# Antibody Fv edits against a bacterial SCP orthologue domain-containing protein

The target is a bacterial SCP orthologue domain-containing protein from Actinomycetaceae.

Target sequence: MPGTIESHQAMPLLARAAAGETLEADQARTAARFALRELAQRHPGRSVEVRVPFAGAVQILPGPSHRRGTPPNVVEMAIGVFVDLCVGRSTWDEAVAAGEVSASGVRASLSGLVPLYGDAILARWR

Starting Fv, numbered sequentially along its heavy (H:) and light (L:) chains: VH: EVQLQQSGAEIVRSGASVKLSCAASGFTYIFELMHWVKQRPEQGLEWIGWIYLTLGITAYAPKFQGKATMTADTSSNTAYLQLSRLTSEDTAVYFCNGLRFKSRDQTLNYWGQGTTLTVSS VL: DVLMTQTPLSLPVSLGDQASISCRSSQSPLDFRGNSLLEWYLQKPGQSPKLLIYKASKRYSGVPDRFSGSGSGTDFTLKISRVEAEDLGVYYCFQIQKHTDTFGGGTKLEIK

Here is the predicted structure of the unmutated complex.
């Protein structure tokens, strides 16, 4: 069974990023957009919003969605930071310590949710 | 506690089809990949294929093209293996093997208990 | 198709012996980082397989250090420095390729 057109485009880009290549802006955006969708598919829910400016935003994780009058749970980071987390070039703790992630709310964390792609998956798109 | 629970033993007529299941429990999210593996009585392990669970992307060993169909239901964290046009050669134990990526360099590896399929005449 | 040749088919040992099992592939399972995506599994009678070694040489969590993997390119070896009774069973190599994956034929480690 062939893969989707999007996976055919995005997975090679993620493999190149995992190997340490700096992607061109449009390529990085394509990889990040695909990875955002993957994150939401793995962790369906509406309790945390993940924002990656210029690539998109998704809602993740089970639990109560944002209610009026309570602080939202929001995680925000640049495309390059998100791609690096997704392919395991950096860890969540490293990105937080480096000040590369804006996290607001008691549940606003990707700890244990990244990376999305390990060597076994990426090897199939080398 | 993380477990892969496979469906129970099956006795099925030659020529029929069967659908085996492998359900993950103890996770707040799904496995990334699921392998299916066949082992005939007193024989070695045969790789059937893998499925990338969120997208349903699959790959099959050539021997199992047209014989096996892997699917998944991500809402229930369950993978399925359907075997068609059963013959005595399909009598075997079928294992699922789930991979969960903890980090780039560390992949957790979980096995179901196996499902025995017996194909009768 | 990728061919995997595993030798020997049967390896009789005495407890405390060193054991060595070979796996040869028609095609290298090298990834983009230079890792060989080659694994070793042990299956004891009536049980599911258990992962011992991944990326040719890395021990999986909980695996005793008497197990070691080595090799590169297309030739890989699993060594057990001092065989214990719990090590008996059938060993399989497994490789990850771009399109398909493949098990070796297995090696039965048994008492002389």
């Amino acid at each position: 069974m062939p893969g989707t057109i999007e996976s055919h485009q995005a997975m090679p880009l993620l493999a190149r990023a995992a190997a340490g290549e700096t992607l061109e802006a449009d390529q990085a955006r394509t990889a990040a957009r695909f990875a955002l969708r993957e994150l939401a598919q793995r962790h369906p829910g509406r309790s945390v919003e993940v924002r990656v400016p210029f690539a998109g935003a998704v809602q993740i994780l089970p639990g109560p969605s944002h209610r009026r009058g309570t602080p939202p749970n929001v995680v925000e980071m640049a495309i390059g930071v998100f791609v690096d987390l997704c392919v395991g070039r950096s860890t969540w703790d490293e990105a937080v310590a480096a000040g590369e992630v804006s996290a607001s709310g008691v549940r606003a964390s990707l700890s244990g949710l990244v990376p999305l792609y390990g060597d076994a998956i990426l090897a199939r798109w080398r | 506690e993380v477990q892969l629970q496979q469906s129970g033993a099956e006795i099925v007529r030659s020529g029929a089809s069967v659908k085996l299941s492998c359900a993950a429990s103890g996770f707040t999210y799904i496995f990334e990949l699921m392998h299916w593996v066949k082992q005939r009585p007193e024989q070695g392990l045969e790789w059937i294929g893998w499925i990338y669970l969120t997208l349903g992307i699959t790959a099959y060993a050539p021997k199992f093209q047209g014989k096996a169909t892997m699917t998944a239901d991500t809402s229930s964290n369950t993978a399925y293996l359907q075997l068609s046009r059963l013959t005595s050669e399909d009598t075997a134990v079928y294992f699922c093997n789930g991979l969960r990526f903890k980090s780039r360099d560390q992949t957790l590896n979980y096995w179901g208990q196996g499902t025995t399929l017996t194909v009768s005449s | 198709d990728v061919l995997m040749t595993q030798t020997p088919l049967s390896l009789p040992v005495s407890l405390g012996d060193q054991a060595s099992i070979s796996c040869r592939s028609s095609q290298s399972p090298l990834d983009f980082r230079g890792n060989s995506l080659l694994e070793w599994y042990l299956q004891k009678p009536g049980q599911s397989p258990k992962l011992l070694i991944y990326k040719a040489s890395k021990r999986y969590s909980g695996v005793p250090d008497r197990f070691s993997g080595s090799g590169s390119g297309t030739d890989f070896t699993l060594k057990i420095s001092r065989v214990e009774a719990e090590d008996l069973g059938v060993y399989y190599c497994f490789q990850i390729q771009k399109h398909t994956d493949t098990f070796g034929g297995g090696t039965k480690l048994e008492i002389k």

All structures and changes in binding described here are computed predictions, not measurements.

## L:I96L/L:Q97G

For L:I96L/L:Q97G, predicted binding improves on the starting design. In CDR-L3, L:Ile96 only grazes the target's Ala120 and Arg124 (target residues carry no prefix), whereas leucine, branched farther from the backbone, settles against Ala120. Position 97 hydrogen-bonds to Arg124 through its backbone, which glycine still does. A better nonpolar fit is the likely explanation, though neither edit is tested alone. Both enter the template, the best design so far, on which each mutant is built.

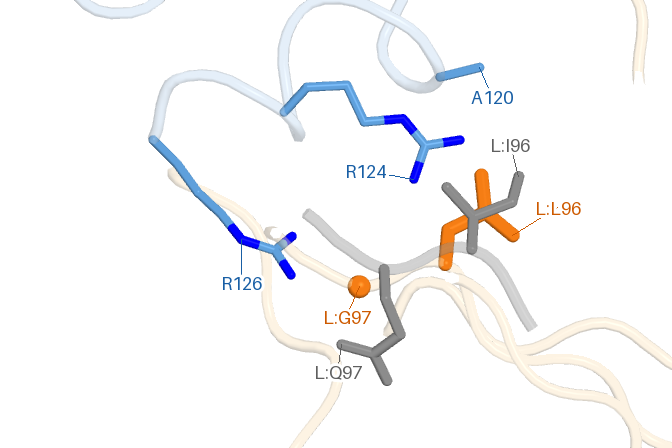
L:I96L/L:Q97G near Ala120, Arg124 and Arg126, with old side chains gray, new ones orange and target residues blue. Dashes in these pictures mark polar contacts in a single prediction; the description keeps to bonds found in a majority of the models.

## H:L33I/L:L96E

The predicted outcome for H:L33I/L:L96E, compared with the template, is a large loss. Isoleucine shifts the contact of CDR-H1 position 33 from Ala120 to Ile121. L:Glu96 forms a salt bridge with Arg124 but gives up Ala120. Both leucine contacts with that alanine thus vanish, and the ion pair may not repay the cost of bringing charge into a nonpolar spot.

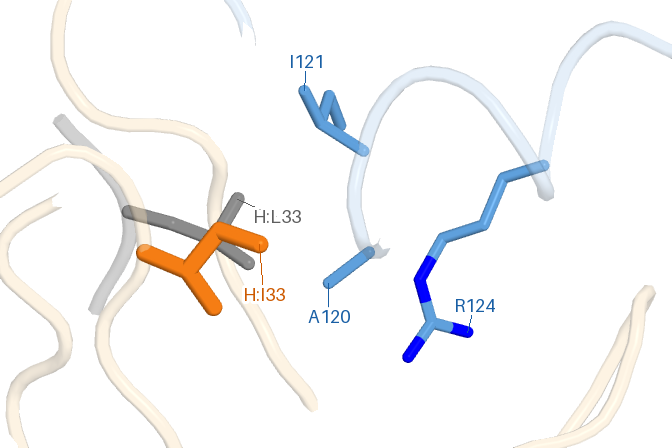
H:L33I near Ala120, Ile121 and Arg124.

## H:T54S/H:I57Y

Given H:T54S/H:I57Y, the mutant is expected to fall short of the template. In CDR-H2, serine preserves H:Thr54's hydrogen bond to Glu38 but loses its packing against Glu38 and Arg42 and its backbone bond to Gln41. H:Tyr57 extends the isoleucine's Gly3 contact to Pro2 and Trp125 and hydrogen-bonds to Ser7. These additions apparently cannot offset a looser fit at position 54.

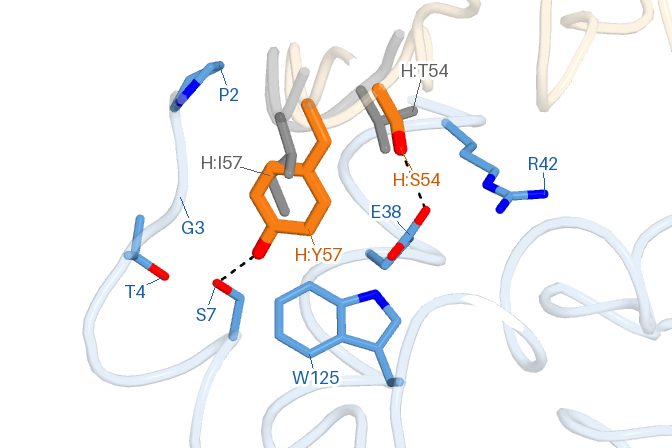
H:T54S/H:I57Y near Pro2, Gly3, Ser7, Glu38, Arg42 and Trp125.

## H:S103W/L:G97D

Incorporating H:S103W/L:G97D is predicted to reduce affinity. H:Ser103 in CDR-H3 merely brushes Pro115, and tryptophan, despite its size, only skims Thr91, Trp92 and Pro115. L:Asp97 keeps the backbone bond to Arg124 without adding a salt bridge. Neither side chain finds a firm partner, and nearby H:Arg104 loses Gly88.

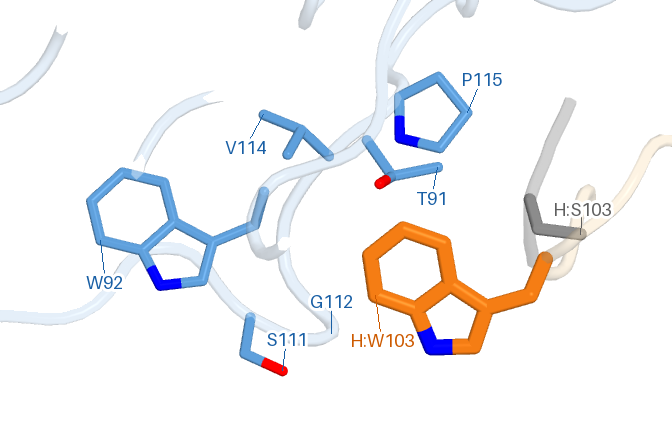
H:S103W near Thr91, Trp92 and Pro115.

## H:L33D/L:L30K

With H:L33D/L:L30K, modelled binding weakens relative to the template. The short, charged H:Asp33 scarcely reaches Ala120, and H:Phe101 loses Ala120 and Ile121. In CDR-L1, lysine forfeits L:Leu30's backbone hydrogen bond to Arg126 and brings a positive charge near that arginine. Either edit could be responsible.

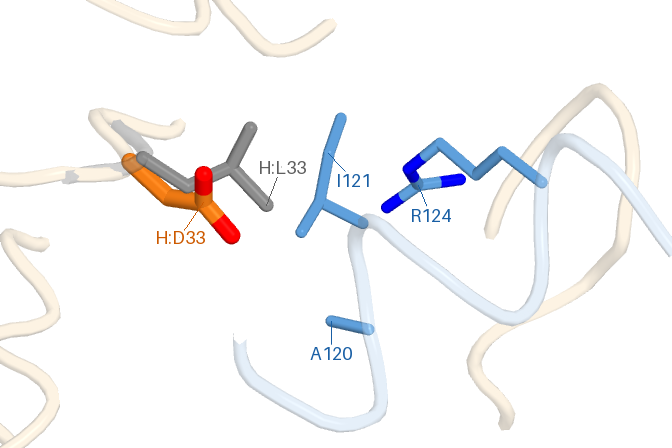
H:L33D near Ala120, Ile121 and Arg124.

## L:P29S/L:G97N

Against the template, the computed outcome for L:P29S/L:G97N is about even. L:Pro29 has no lasting target contact, and serine makes only a glancing one with Arg126. Asparagine retains the bond from position 97 to Arg124, as befits an interaction made by the backbone. The template stands.

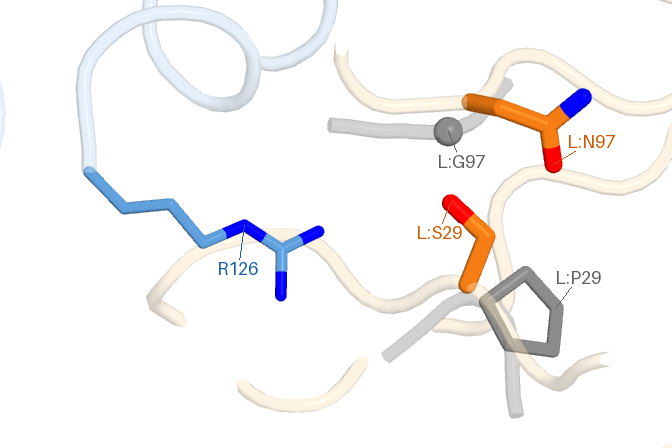
L:P29S/L:G97N with the target's Arg126.

## L:S36N/L:L96I

The L:S36N/L:L96I mutant is expected to bind less well than the template. Position 36 in CDR-L1 makes no steady contact as either residue. Restoring isoleucine at 96 removes the Ala120 contact, and H:Phe101 slips from Ala120 and Ile121. This supports a preference for leucine's shape, although an indirect effect of L:Asn36 remains possible.

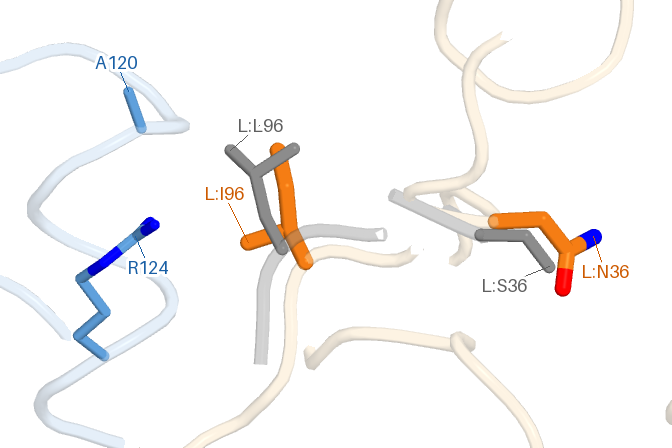
L:S36N/L:L96I with the target's Ala120 and Arg124.

## L:K55I/L:L96R

Introducing L:K55I/L:L96R is predicted to lower affinity sharply. Isoleucine abolishes the salt bridge from L:Lys55 in CDR-L2 to Asp119. L:Arg96 replaces the nonpolar Ala120 contact with a positive charge beside Arg124. Lost attraction and added repulsion probably compound each other.

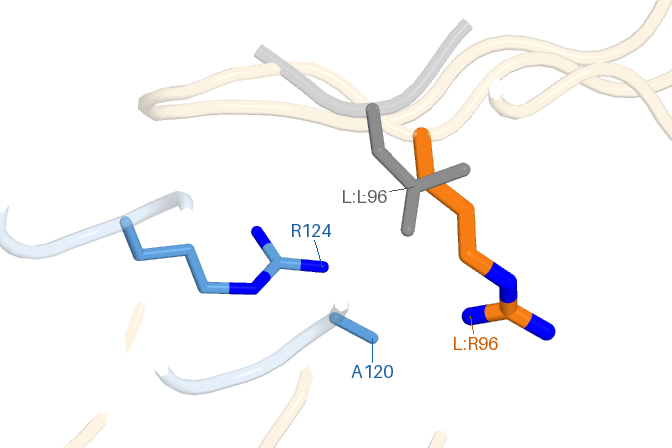
L:L96R near Ala120 and Arg124.

## H:L55A/L:L30I

For H:L55A/L:L30I, predicted binding is weaker than the template's. H:Leu55 in CDR-H2 rests against Phe34, which alanine is too short to reach, and H:Tyr52 loses its hydrogen bond to Arg42. L:Ile30 preserves the backbone bond to Arg126. The loop may be seated less well, but the contacts do not single out a cause.

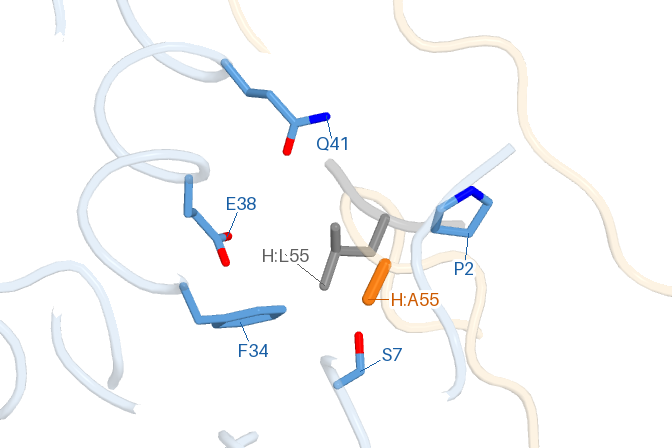
H:L55A near Pro2, Ser7, Phe34, Glu38 and Gln41.

## H:L33F/L:D101G

The modelled result of H:L33F/L:D101G is a large loss against the template. The complex cannot be placed reliably, so its new contacts are unknown. Phenylalanine may crowd the space that H:Leu33 fills beside Ala120, while glycine removes the CDR-L3 carboxylate that pairs with Arg124 and may loosen the loop.

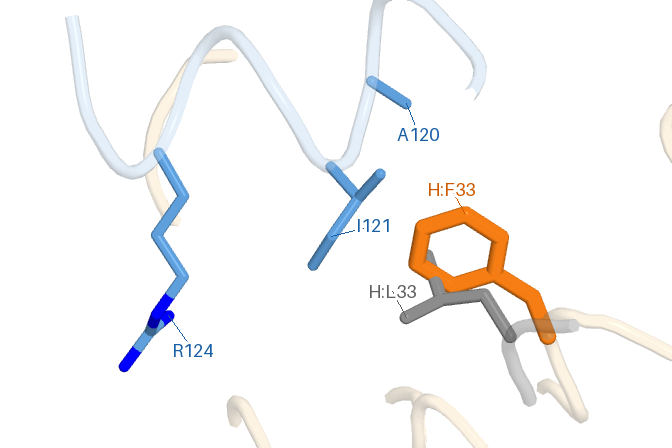
H:L33F with the target's Ala120, Ile121 and Arg124.

## H:L53M/L:D31Y

Given H:L53M/L:D31Y, the mutant is expected to surpass the template by a wide margin. Position 53 in CDR-H2 has no steady target contact before or after. In CDR-L1, L:Asp31 lies close to the like-charged Asp119; tyrosine removes that pairing, and its backbone hydrogen-bonds to Arg126. L:Leu30 also gains Ala123, and H:Arg104 a salt bridge with Glu94. Relief of repulsion is the likeliest explanation, though it is not isolated. Both edits join the template.

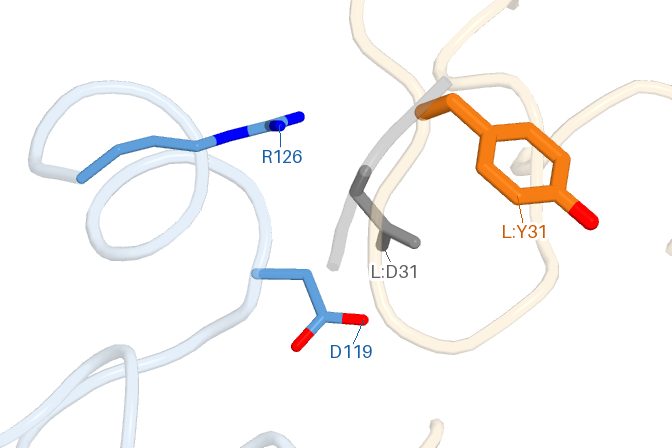
L:D31Y near Asp119 and Arg126.

## H:T54V/L:F32W

Incorporating H:T54V/L:F32W is predicted to reduce affinity. Valine matches threonine's shape and maintains packing, but lacks the hydroxyl that bonds to Glu38; the backbone bond to Gln41 also goes. In CDR-L1, L:Trp32 retains phenylalanine's contacts, adds Arg126 and hydrogen-bonds to Asp119, yet neighboring L:Arg33 loses its packing against Ala18 and its bond to Val87. The missing hydroxyl, the larger ring or both may be at fault.

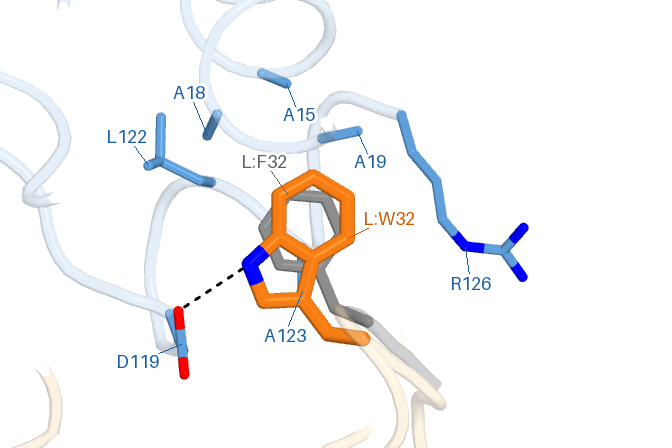
L:F32W near Ala15, Ala18, Asp119, Leu122, Ala123 and Arg126.

## H:E32R/L:F32M

With H:E32R/L:F32M, computed binding falls far below the template's. H:Glu32 in CDR-H1 forms a salt bridge with Arg42, and arginine turns this into a meeting of like charges. L:Met32 holds Asp119 and Ala123 and reaches Arg126, but lets go of Ala15, Ala18 and Leu122. The charge reversal plausibly dominates, with reduced nonpolar cover adding to it.

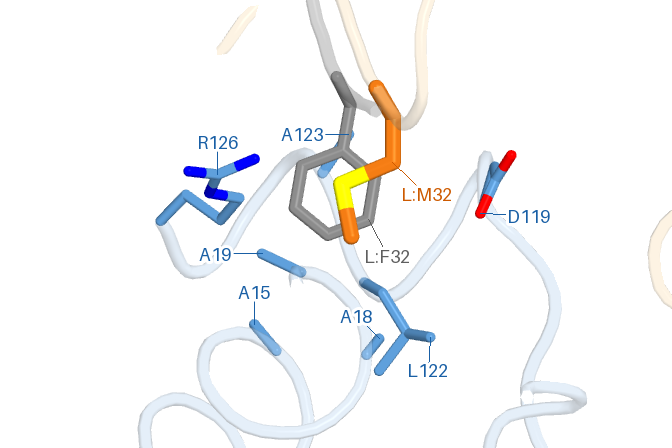
L:F32M near Ala15, Ala18, Asp119, Leu122, Ala123 and Arg126.

## H:R100Y/H:F101P

The predicted outcome for H:R100Y/H:F101P is a gain over the template. In CDR-H3, H:Arg100 only brushes His43 and Gly112. Tyrosine lies against Arg42 and His43 and hydrogen-bonds to His43 and the Gly112 backbone. Proline surrenders H:Phe101's close contacts with Tyr117, Gly118 and Ile121, but H:Glu32 now meets Tyr117, and H:Ile30 forms a backbone-to-backbone bond with Arg42. A neutral ring probably suits the surroundings of Arg42 better than another arginine, and proline may steady the loop. Both edits are carried forward.

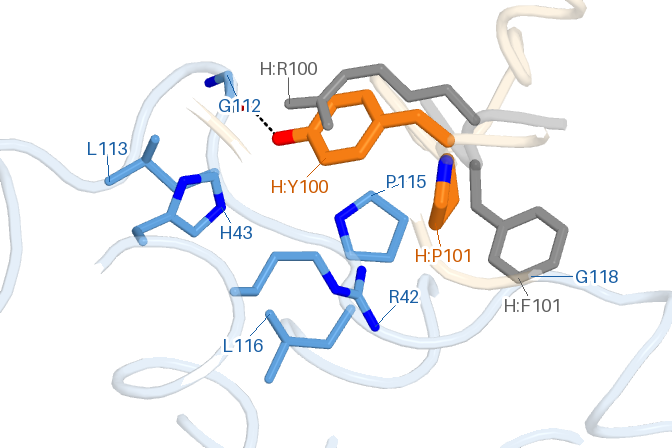
H:R100Y/H:F101P near Arg42, His43, Gly112, Pro115, Leu116 and Gly118.

## H:K102M/L:D101Q

The H:K102M/L:D101Q mutant is expected roughly to equal the template, which is retained. Methionine makes firm contact with Gly112, which H:Lys102 in CDR-H3 only skims. L:Gln101 loses the salt bridge to Arg124, and L:Lys98 its bond to that residue's backbone. Either the changes cancel or the salt bridge contributes little here.

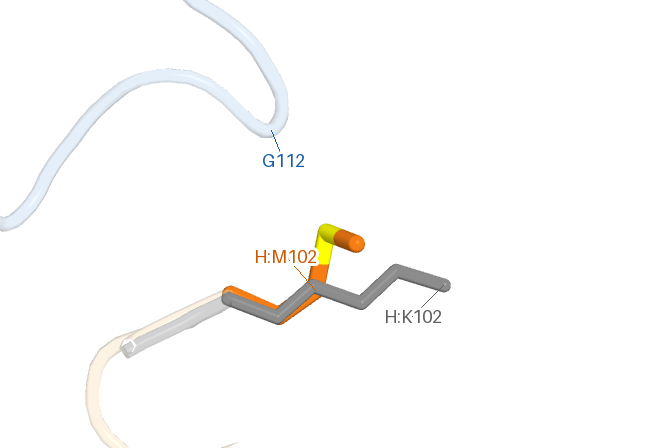
H:K102M near Gly112.

## L:F32L/L:Y60S

Introducing L:F32L/L:Y60S is predicted to leave affinity about the same, and neither edit is kept. L:Leu32 loses Ala18 but still covers Asp119, Leu122, Ala123 and Arg126, suggesting that an aromatic ring is dispensable. Position 60 in CDR-L2 has no persistent target contact as tyrosine or serine.

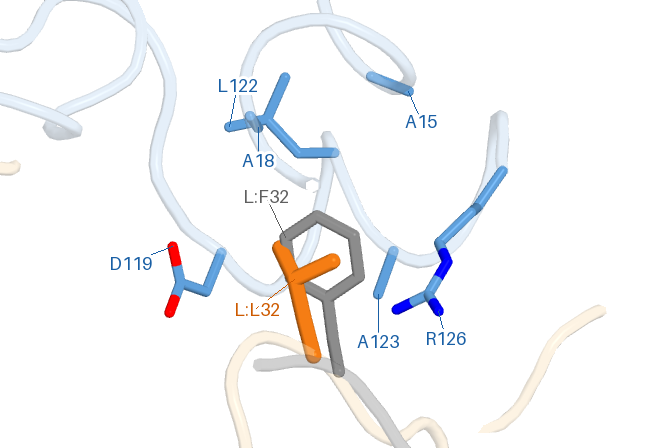
L:F32L near Ala15, Ala18, Asp119, Leu122, Ala123 and Arg126.

## H:L55S/L:G97Y

For H:L55S/L:G97Y, modelled binding is essentially unchanged, and the template stays. H:Ser55 gives up Phe34, and H:Tyr100 loses its packing against Arg42 and His43. L:Tyr97 restores the backbone bond to Arg124, which glycine only grazes in this template. The contacts do not readily explain the tie, which cautions against blaming the earlier H:L55A/L:L30I loss on the Phe34 contact alone.

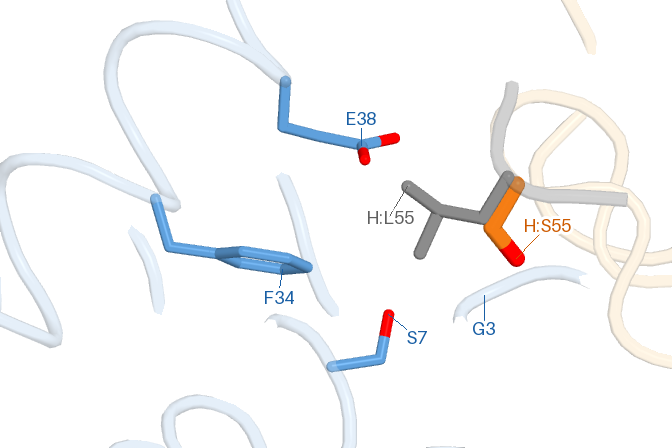
H:L55S near Gly3, Ser7, Phe34 and Glu38.

## The final design

The best design carries H:L53M/H:R100Y/H:F101P and L:D31Y/L:I96L/L:Q97G. It is predicted to bind far better than the starting Fv, with a confidently modelled interface.

Final sequence: VH: EVQLQQSGAEIVRSGASVKLSCAASGFTYIFELMHWVKQRPEQGLEWIGWIYMTLGITAYAPKFQGKATMTADTSSNTAYLQLSRLTSEDTAVYFCNGLYPKSRDQTLNYWGQGTTLTVSS VL: DVLMTQTPLSLPVSLGDQASISCRSSQSPLYFRGNSLLEWYLQKPGQSPKLLIYKASKRYSGVPDRFSGSGSGTDFTLKISRVEAEDLGVYYCFQLGKHTDTFGGGTKLEIK

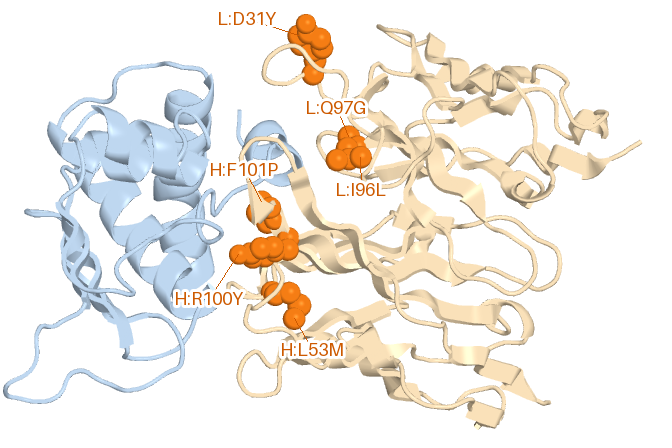
The final complex, with the target pale blue, the binder pale orange and side chains that differ from the start as orange spheres.

## What the target wants from a binder

Because the edits come in pairs, preferences at single positions are inferences. Along the target's stretch from Asp119 to Arg124, the predictions favor leucines at L:96 and H:33, positive L:Arg33 and L:Lys55 facing Asp119, and a neutral residue such as tyrosine at L:31. Phenylalanine or leucine at L:32 covers Leu122 and Ala123, while H:Trp50 lies against Ile121 and Arg124. Position L:97 acts through its backbone and tolerates varied side chains, and the L:Asp101 salt bridge may be replaceable.

Around the target's Glu38, Arg42 and His43, the predictions favor side chains that both pack and hydrogen-bond: H:Tyr52, H:Thr54 and H:Tyr100, the last accompanied by H:Pro101. Position H:32 is best left acidic.

They disfavor acid beside Asp119, added positive charge beside Arg42 or Arg124, charged residues against Ala120, and loss of either the methyl or the hydroxyl of H:Thr54. Extra bulk at H:57, H:103 or L:32 brings no predicted gain in the pairs tried, even where it adds contacts.